Mutations in an antibody Fv designed against LSm6

Target, U6 snRNA-associated Sm-like protein LSm6 (Gnathostomata): MSLRKQTPSDFLKQIIGRPVVVKLNSGVDYRGVLACLDGYMNIALEQTEEYVNGQLKNKYGDAFIRGNNVLYISTQKRRL

Starting Fv: VH: QITLKESGPTLVKPTQTLTLTCTFSGFSLSTDLGVVSWIRQPPGKALEWLASIIGSDKKYYNPSLKSRLTVTKDTSKNQVVLTMTNMDPVDTATYYCARIGNGSDAYWGQGTLVTVSS VL: DIQMTQSPSSLSTSVGDRVTITCRASQDVGNRLAWYQQKPGKAPKLLIYDATSLQSGVASRFSGSGSGTDFTFTISSLQPEDVATYFCQQLLIYPFTFGQGTKLEIK

The site on LSm6 is made mostly of strands. Target F64 lies near its middle, on a stretch that offers backbone hydrogen bonds at D62 and F64. The heavy chain faces target C36, Y40, N42, A44 and E46, while the light chain faces target Y30, Y60 and A63. Target R66 sits in a loop within reach of both chains, followed by N68 and N69 in a short helical segment.

Binder residues are marked HC (heavy chain) or LC (light chain), and unmarked residues belong to the target. Numbering is sequential along each chain and follows no antibody scheme. All structures and outcomes here come from computation, and none from experiment. Each mutant is compared with the parent, the best design up to that point.

1. LC Y94A, in CDR-L3, is disfavored by the calculation. In the parent, the tyrosine lies against target D62 and F64 while its backbone forms a hydrogen bond with the backbone of D62. With alanine, the model cannot place the Fv reliably. Alanine could in principle make the same backbone bond, so the likely loss is the ring, which covers the middle of the site and may help hold the loop against the strand.

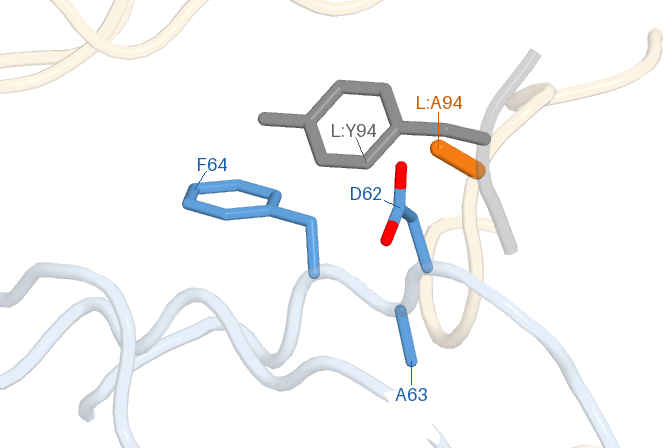
LC Y94A beside target D62, A63 and F64, with the old side chain in gray, the new one in orange and target residues in blue. Dashes in these pictures mark polar contacts in a single prediction; a bond that most other predictions lack is treated as absent in the text.

2. HC G101F makes the Fv less likely to bind, by the model. This CDR-H3 glycine only grazes target Y40 and N42, and the phenylalanine mutant has no dependable pose from which to read new contacts. A large ring probably does not fit where the loop passes the target, or forces the loop into another shape.

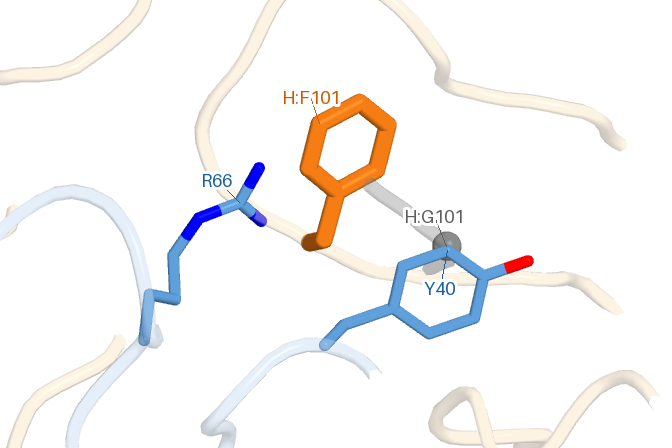
HC G101F laid onto the parent's pose, with target Y40 and R66.

3. The calculation disfavors HC D32F, in CDR-H1. The aspartate rests against target Y40. Although a phenylalanine might be expected to stack with that tyrosine, the mutant yields no well-defined complex. The ring may be too bulky or rigid for this position, but there are no new contacts to confirm it.

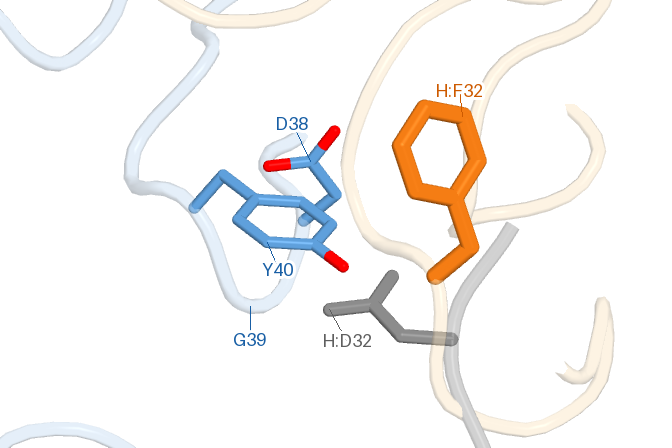
HC D32F laid onto the parent's pose, with target D38, G39 and Y40.

4. LC R32F, in CDR-L1, is strongly favored by the calculation. The arginine lies against target R66, which brings two positive charges together. The phenylalanine instead settles among target L24, Y30, I65 and N69, and across the interface the backbone of HC G101 gains a hydrogen bond to N42. The mutation plausibly helps in two ways, by removing a repulsion and by covering a largely hydrophobic patch, though this mutant cannot separate them. It becomes the parent.

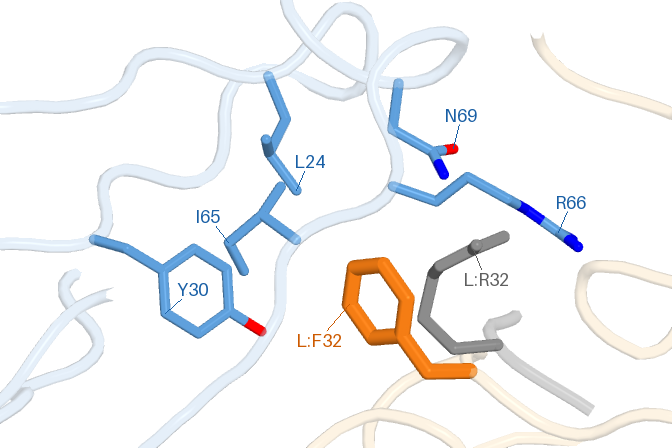
LC R32F with target L24, Y30, I65, R66 and N69.

5. With LC D50E, the Fv is much less likely to bind, by the model. The CDR-L2 aspartate forms hydrogen bonds with both target N68 and N69. Glutamate keeps the bond to N69 but gives up N68, lying along R66 and forming a salt bridge with it. Meanwhile HC D32 and HC R99 lose their hydrogen bonds to Y40, and HC G101 loses its bond to N42. One extra methylene appears to shift the fit of the whole Fv, at a cost the new salt bridge does not repay.

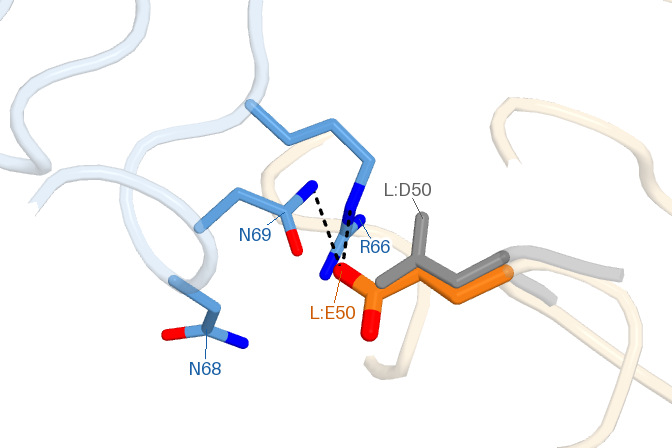
LC D50E with target R66, N68 and N69.

6. LC I93D is strongly disfavored by the calculation. The CDR-L3 isoleucine leans on target Y60, and with aspartate no reliable binding arrangement emerges. Its neighbors, LC L92 and LC Y94, pair with the target backbone at F64 and D62. A carboxylate between them would probably be partly buried and close to the acidic D62, both of which could disturb that pairing.

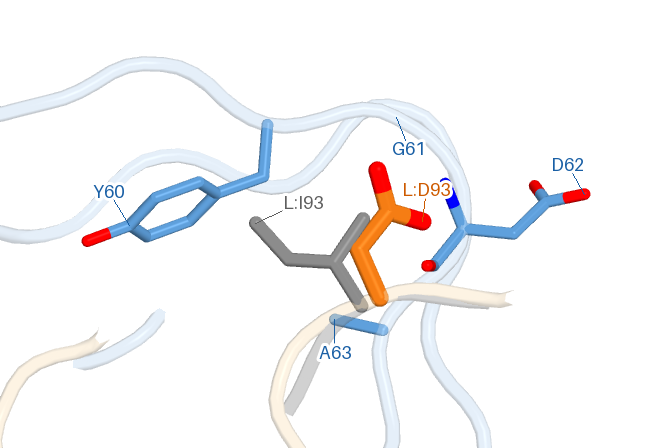
LC I93D laid onto the parent's pose, with target Y60, G61, D62 and A63.

7. LC Y49W is neither favored nor disfavored by the calculation. This framework tyrosine only brushes target N68, and tryptophan does the same. The position seems too peripheral for a larger ring to find useful surface, and the parent keeps its tyrosine.

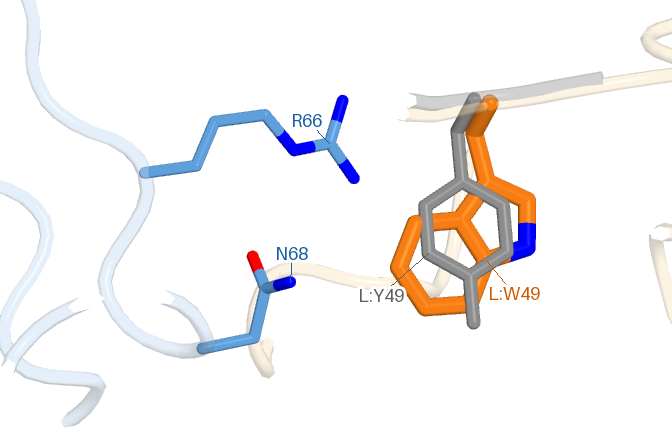
LC Y49W with target R66 and N68.

8. By the model, the LC D50W mutant is far less likely to bind. Tryptophan removes the carboxylate that bonds to target N68 and N69, and the Fv no longer takes up a convincing position. Together with the glutamate mutant, this suggests that the two asparagines need a short hydrogen-bond acceptor, with little allowance for extra length or bulk.

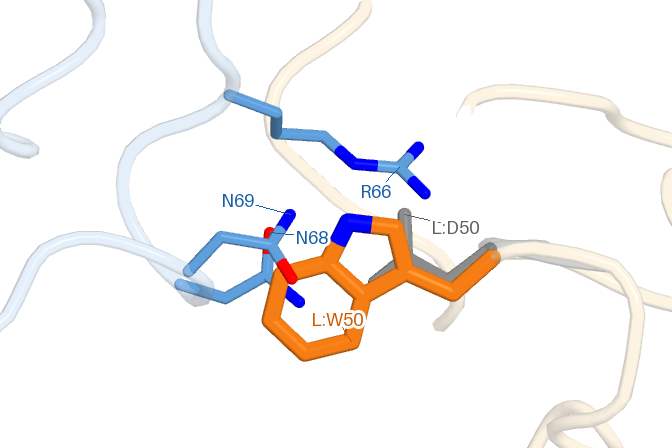
LC D50W laid onto the parent's pose, with target R66, N68 and N69.

9. HC G101A leaves the Fv about as likely to bind as the parent, by the model. The glycine's backbone hydrogen bond to target N42 gives way to a contact between the alanine and Y40, apparently an even trade. There seems to be room here for a methyl group, although phenylalanine is disfavored in the starting design. Glycine is retained.

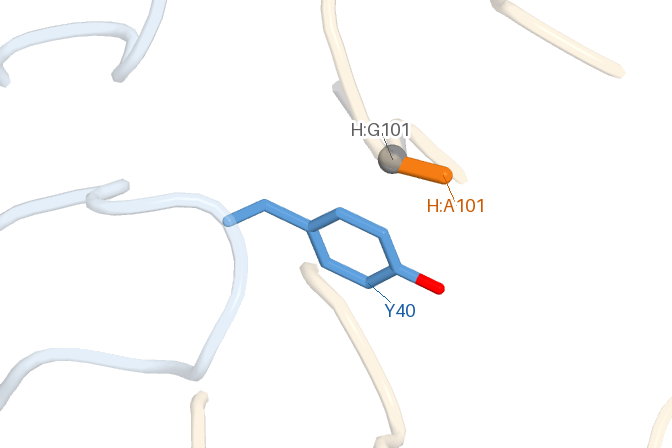
HC G101A with target Y40.

10. The calculation favors HC I54F, in CDR-H2. Isoleucine already touches target C36, N42 and F64. Phenylalanine keeps these contacts and extends to I43 and A44. The broad, flat ring probably covers this uncharged part of the strand surface more completely than the branched side chain can. This mutant becomes the parent, carrying LC R32F + HC I54F.

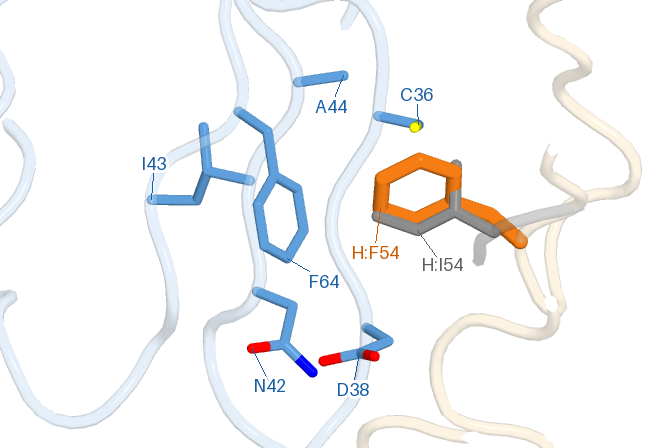
HC I54F with target C36, D38, N42, I43, A44 and F64.

11. HC N102Y makes no appreciable difference to the calculation. The CDR-H3 asparagine sits against target Y40, and tyrosine keeps that contact while also reaching G67 and N68. In addition, the backbone of HC D105 bonds to R66, and LC D28 meets N58. The added contacts do not explain the level result, and the mutation is not carried forward.

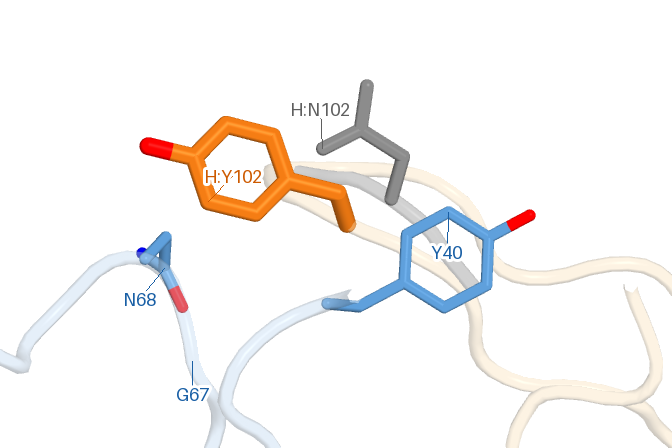
HC N102Y with target Y40, G67 and N68.

12. HC Y60R, in CDR-H2, gives a mutant that is less likely to bind, by the model. The tyrosine lies over target A44 and D62 and forms a hydrogen bond with E46. Arginine makes salt bridges to both E46 and D62, but the contact with A44 disappears, as does the bond from HC G101 to N42. Charge pairs must pay for the water they displace, and a flexible side chain must be ordered to form them, which may explain why a rigid ring with a hydroxyl suits this acidic patch better.

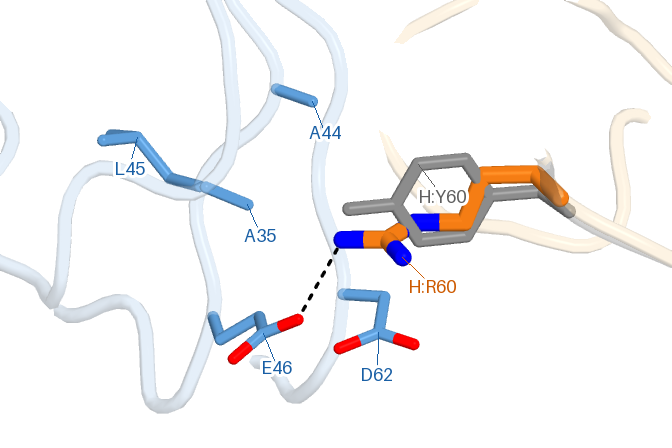
HC Y60R with target A35, A44, L45, E46 and D62.

13. The calculation is indifferent to HC D105E. This CDR-H3 aspartate makes only glancing contact with target R66, and the longer glutamate finds no lasting partner on the target. HC I100 picks up a contact with F64 without changing the outcome. The parent stays as it is.

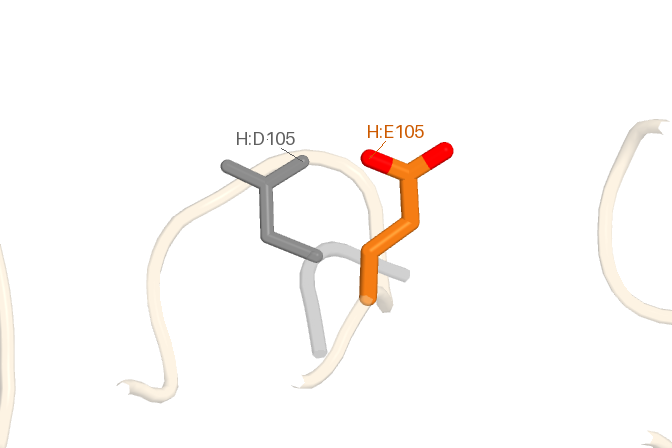
HC D105E, with no target residue near enough to be drawn.

14. HC D105V is about as likely to bind as the parent, by the model. Valine makes no stable contact in place of the aspartate's faint one with target R66. HC I100 again meets F64, while HC D32 comes away from Y40. Since neither lengthening the acid nor removing its charge matters much, this side chain probably contributes little to the interface. Aspartate is kept.

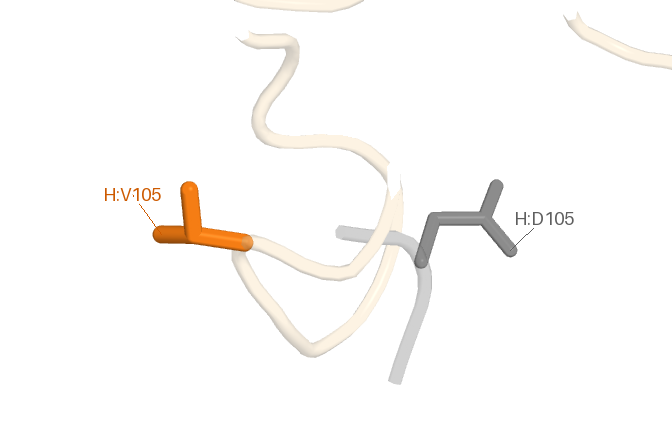
HC D105V, with the parent laid onto the mutant's pose and no target residue near enough to be drawn.

15. HC D32M comes out level with the parent in the calculation. Methionine does not keep the aspartate's contact with target Y40, but the adjacent HC L33 moves against that ring, and HC F54 loses touch with N42. The leucine may make up for the missing contact, and a flexible methionine may be able to turn aside where phenylalanine cannot. The mutation is not adopted.

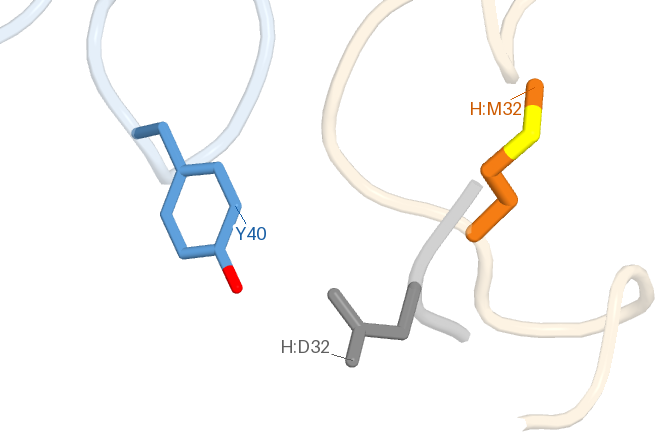
HC D32M with target Y40.

16. LC I93A makes the Fv more likely to bind, by the model. Where isoleucine presses on target Y60, alanine only skims Y60, D62 and A63. The gains appear nearby: LC Q27 forms a hydrogen bond to the backbone of K59, and LC F32 regains a contact with I65 that is absent in the current parent. HC F54 loses its contact with N42. A small, neutral side chain may let the light chain seat more closely, without the charge that aspartate brings to the same position. This mutant becomes the parent.

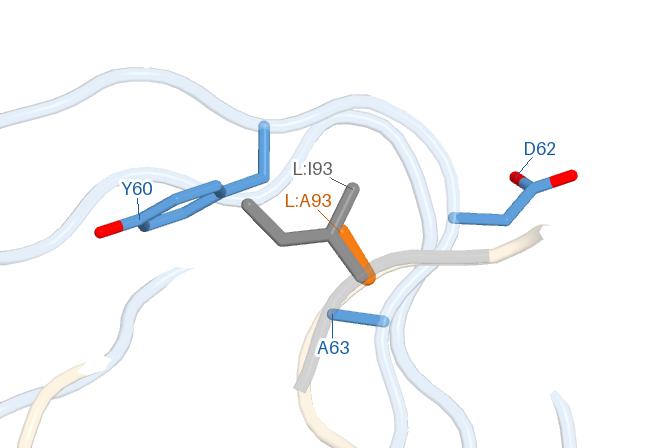
LC I93A with target Y60, D62 and A63.

17. For HC G103Y, the calculation shows no real preference. The backbone at this CDR-H3 position forms a hydrogen bond to target R66 with either residue, and the tyrosine adds a contact with N68. The backbone bond seems to be the useful part, with the ring tolerated but adding little, and glycine stays.

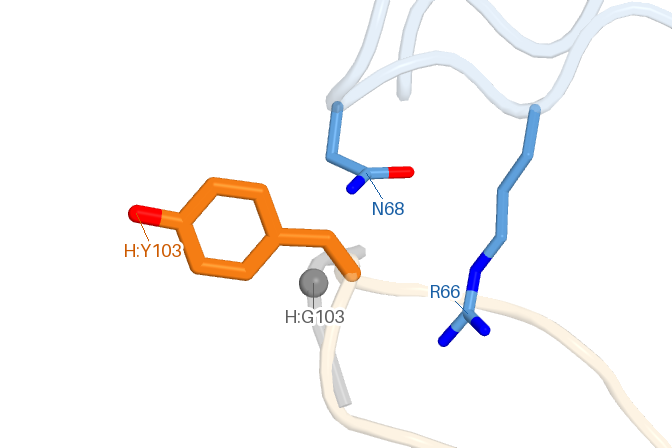
HC G103Y with target R66 and N68.

The best design of the series is LC R32F + HC I54F + LC I93A. It is strongly favored over the starting Fv by the calculation, and its interface is predicted with confidence.

Final Fv: VH: QITLKESGPTLVKPTQTLTLTCTFSGFSLSTDLGVVSWIRQPPGKALEWLASIFGSDKKYYNPSLKSRLTVTKDTSKNQVVLTMTNMDPVDTATYYCARIGNGSDAYWGQGTLVTVSS VL: DIQMTQSPSSLSTSVGDRVTITCRASQDVGNFLAWYQQKPGKAPKLLIYDATSLQSGVASRFSGSGSGTDFTFTISSLQPEDVATYFCQQLLAYPFTFGQGTKLEIK

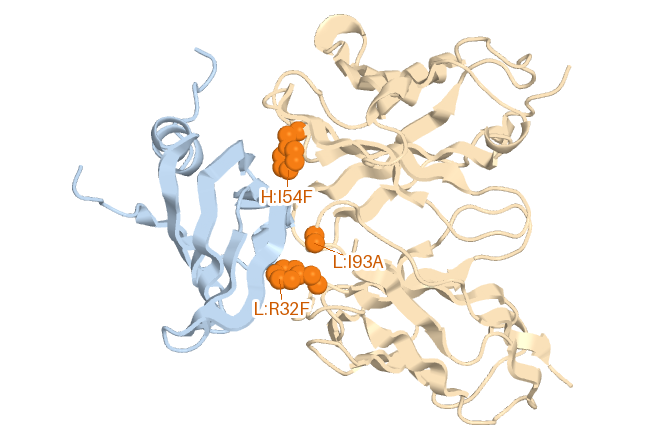
The final complex, with LSm6 in pale blue, the Fv in pale orange and the side chains of LC R32F, HC I54F and LC I93A as orange spheres.

The predictions favor a binder that covers the nonpolar parts of this site with aromatic rings. Phenylalanine at LC 32 suits the patch formed by target L24, Y30 and I65, and phenylalanine at HC 54 suits C36, I43, A44 and F64. LC Y94 also covers F64, and alanine is a poorer choice there. HC V35, HC I100 and LC F96 surround the same target residue in the final model, although no mutant tests them. CDR-L3 pairs with the target backbone through LC L92 and LC Y94, and a small, uncharged residue is preferred between them at LC 93.

At the polar positions, the predictions favor fit over added salt bridges: a short aspartate at LC 50 for target N68 and N69, and tyrosine at HC 60 for A44, E46 and D62. CDR-H3 bonds to Y40 through HC R99, and to N42 and R66 through its backbone. The substitutions tried at LC 49, HC 102, HC 103 and HC 105 change little, even when they add contacts. The changes to avoid, by the model, are arginine at LC 32 beside target R66, an acid at LC 93, a longer or bulkier residue at LC 50, arginine at HC 60, and phenylalanine at HC 32 or HC 101 next to target Y40.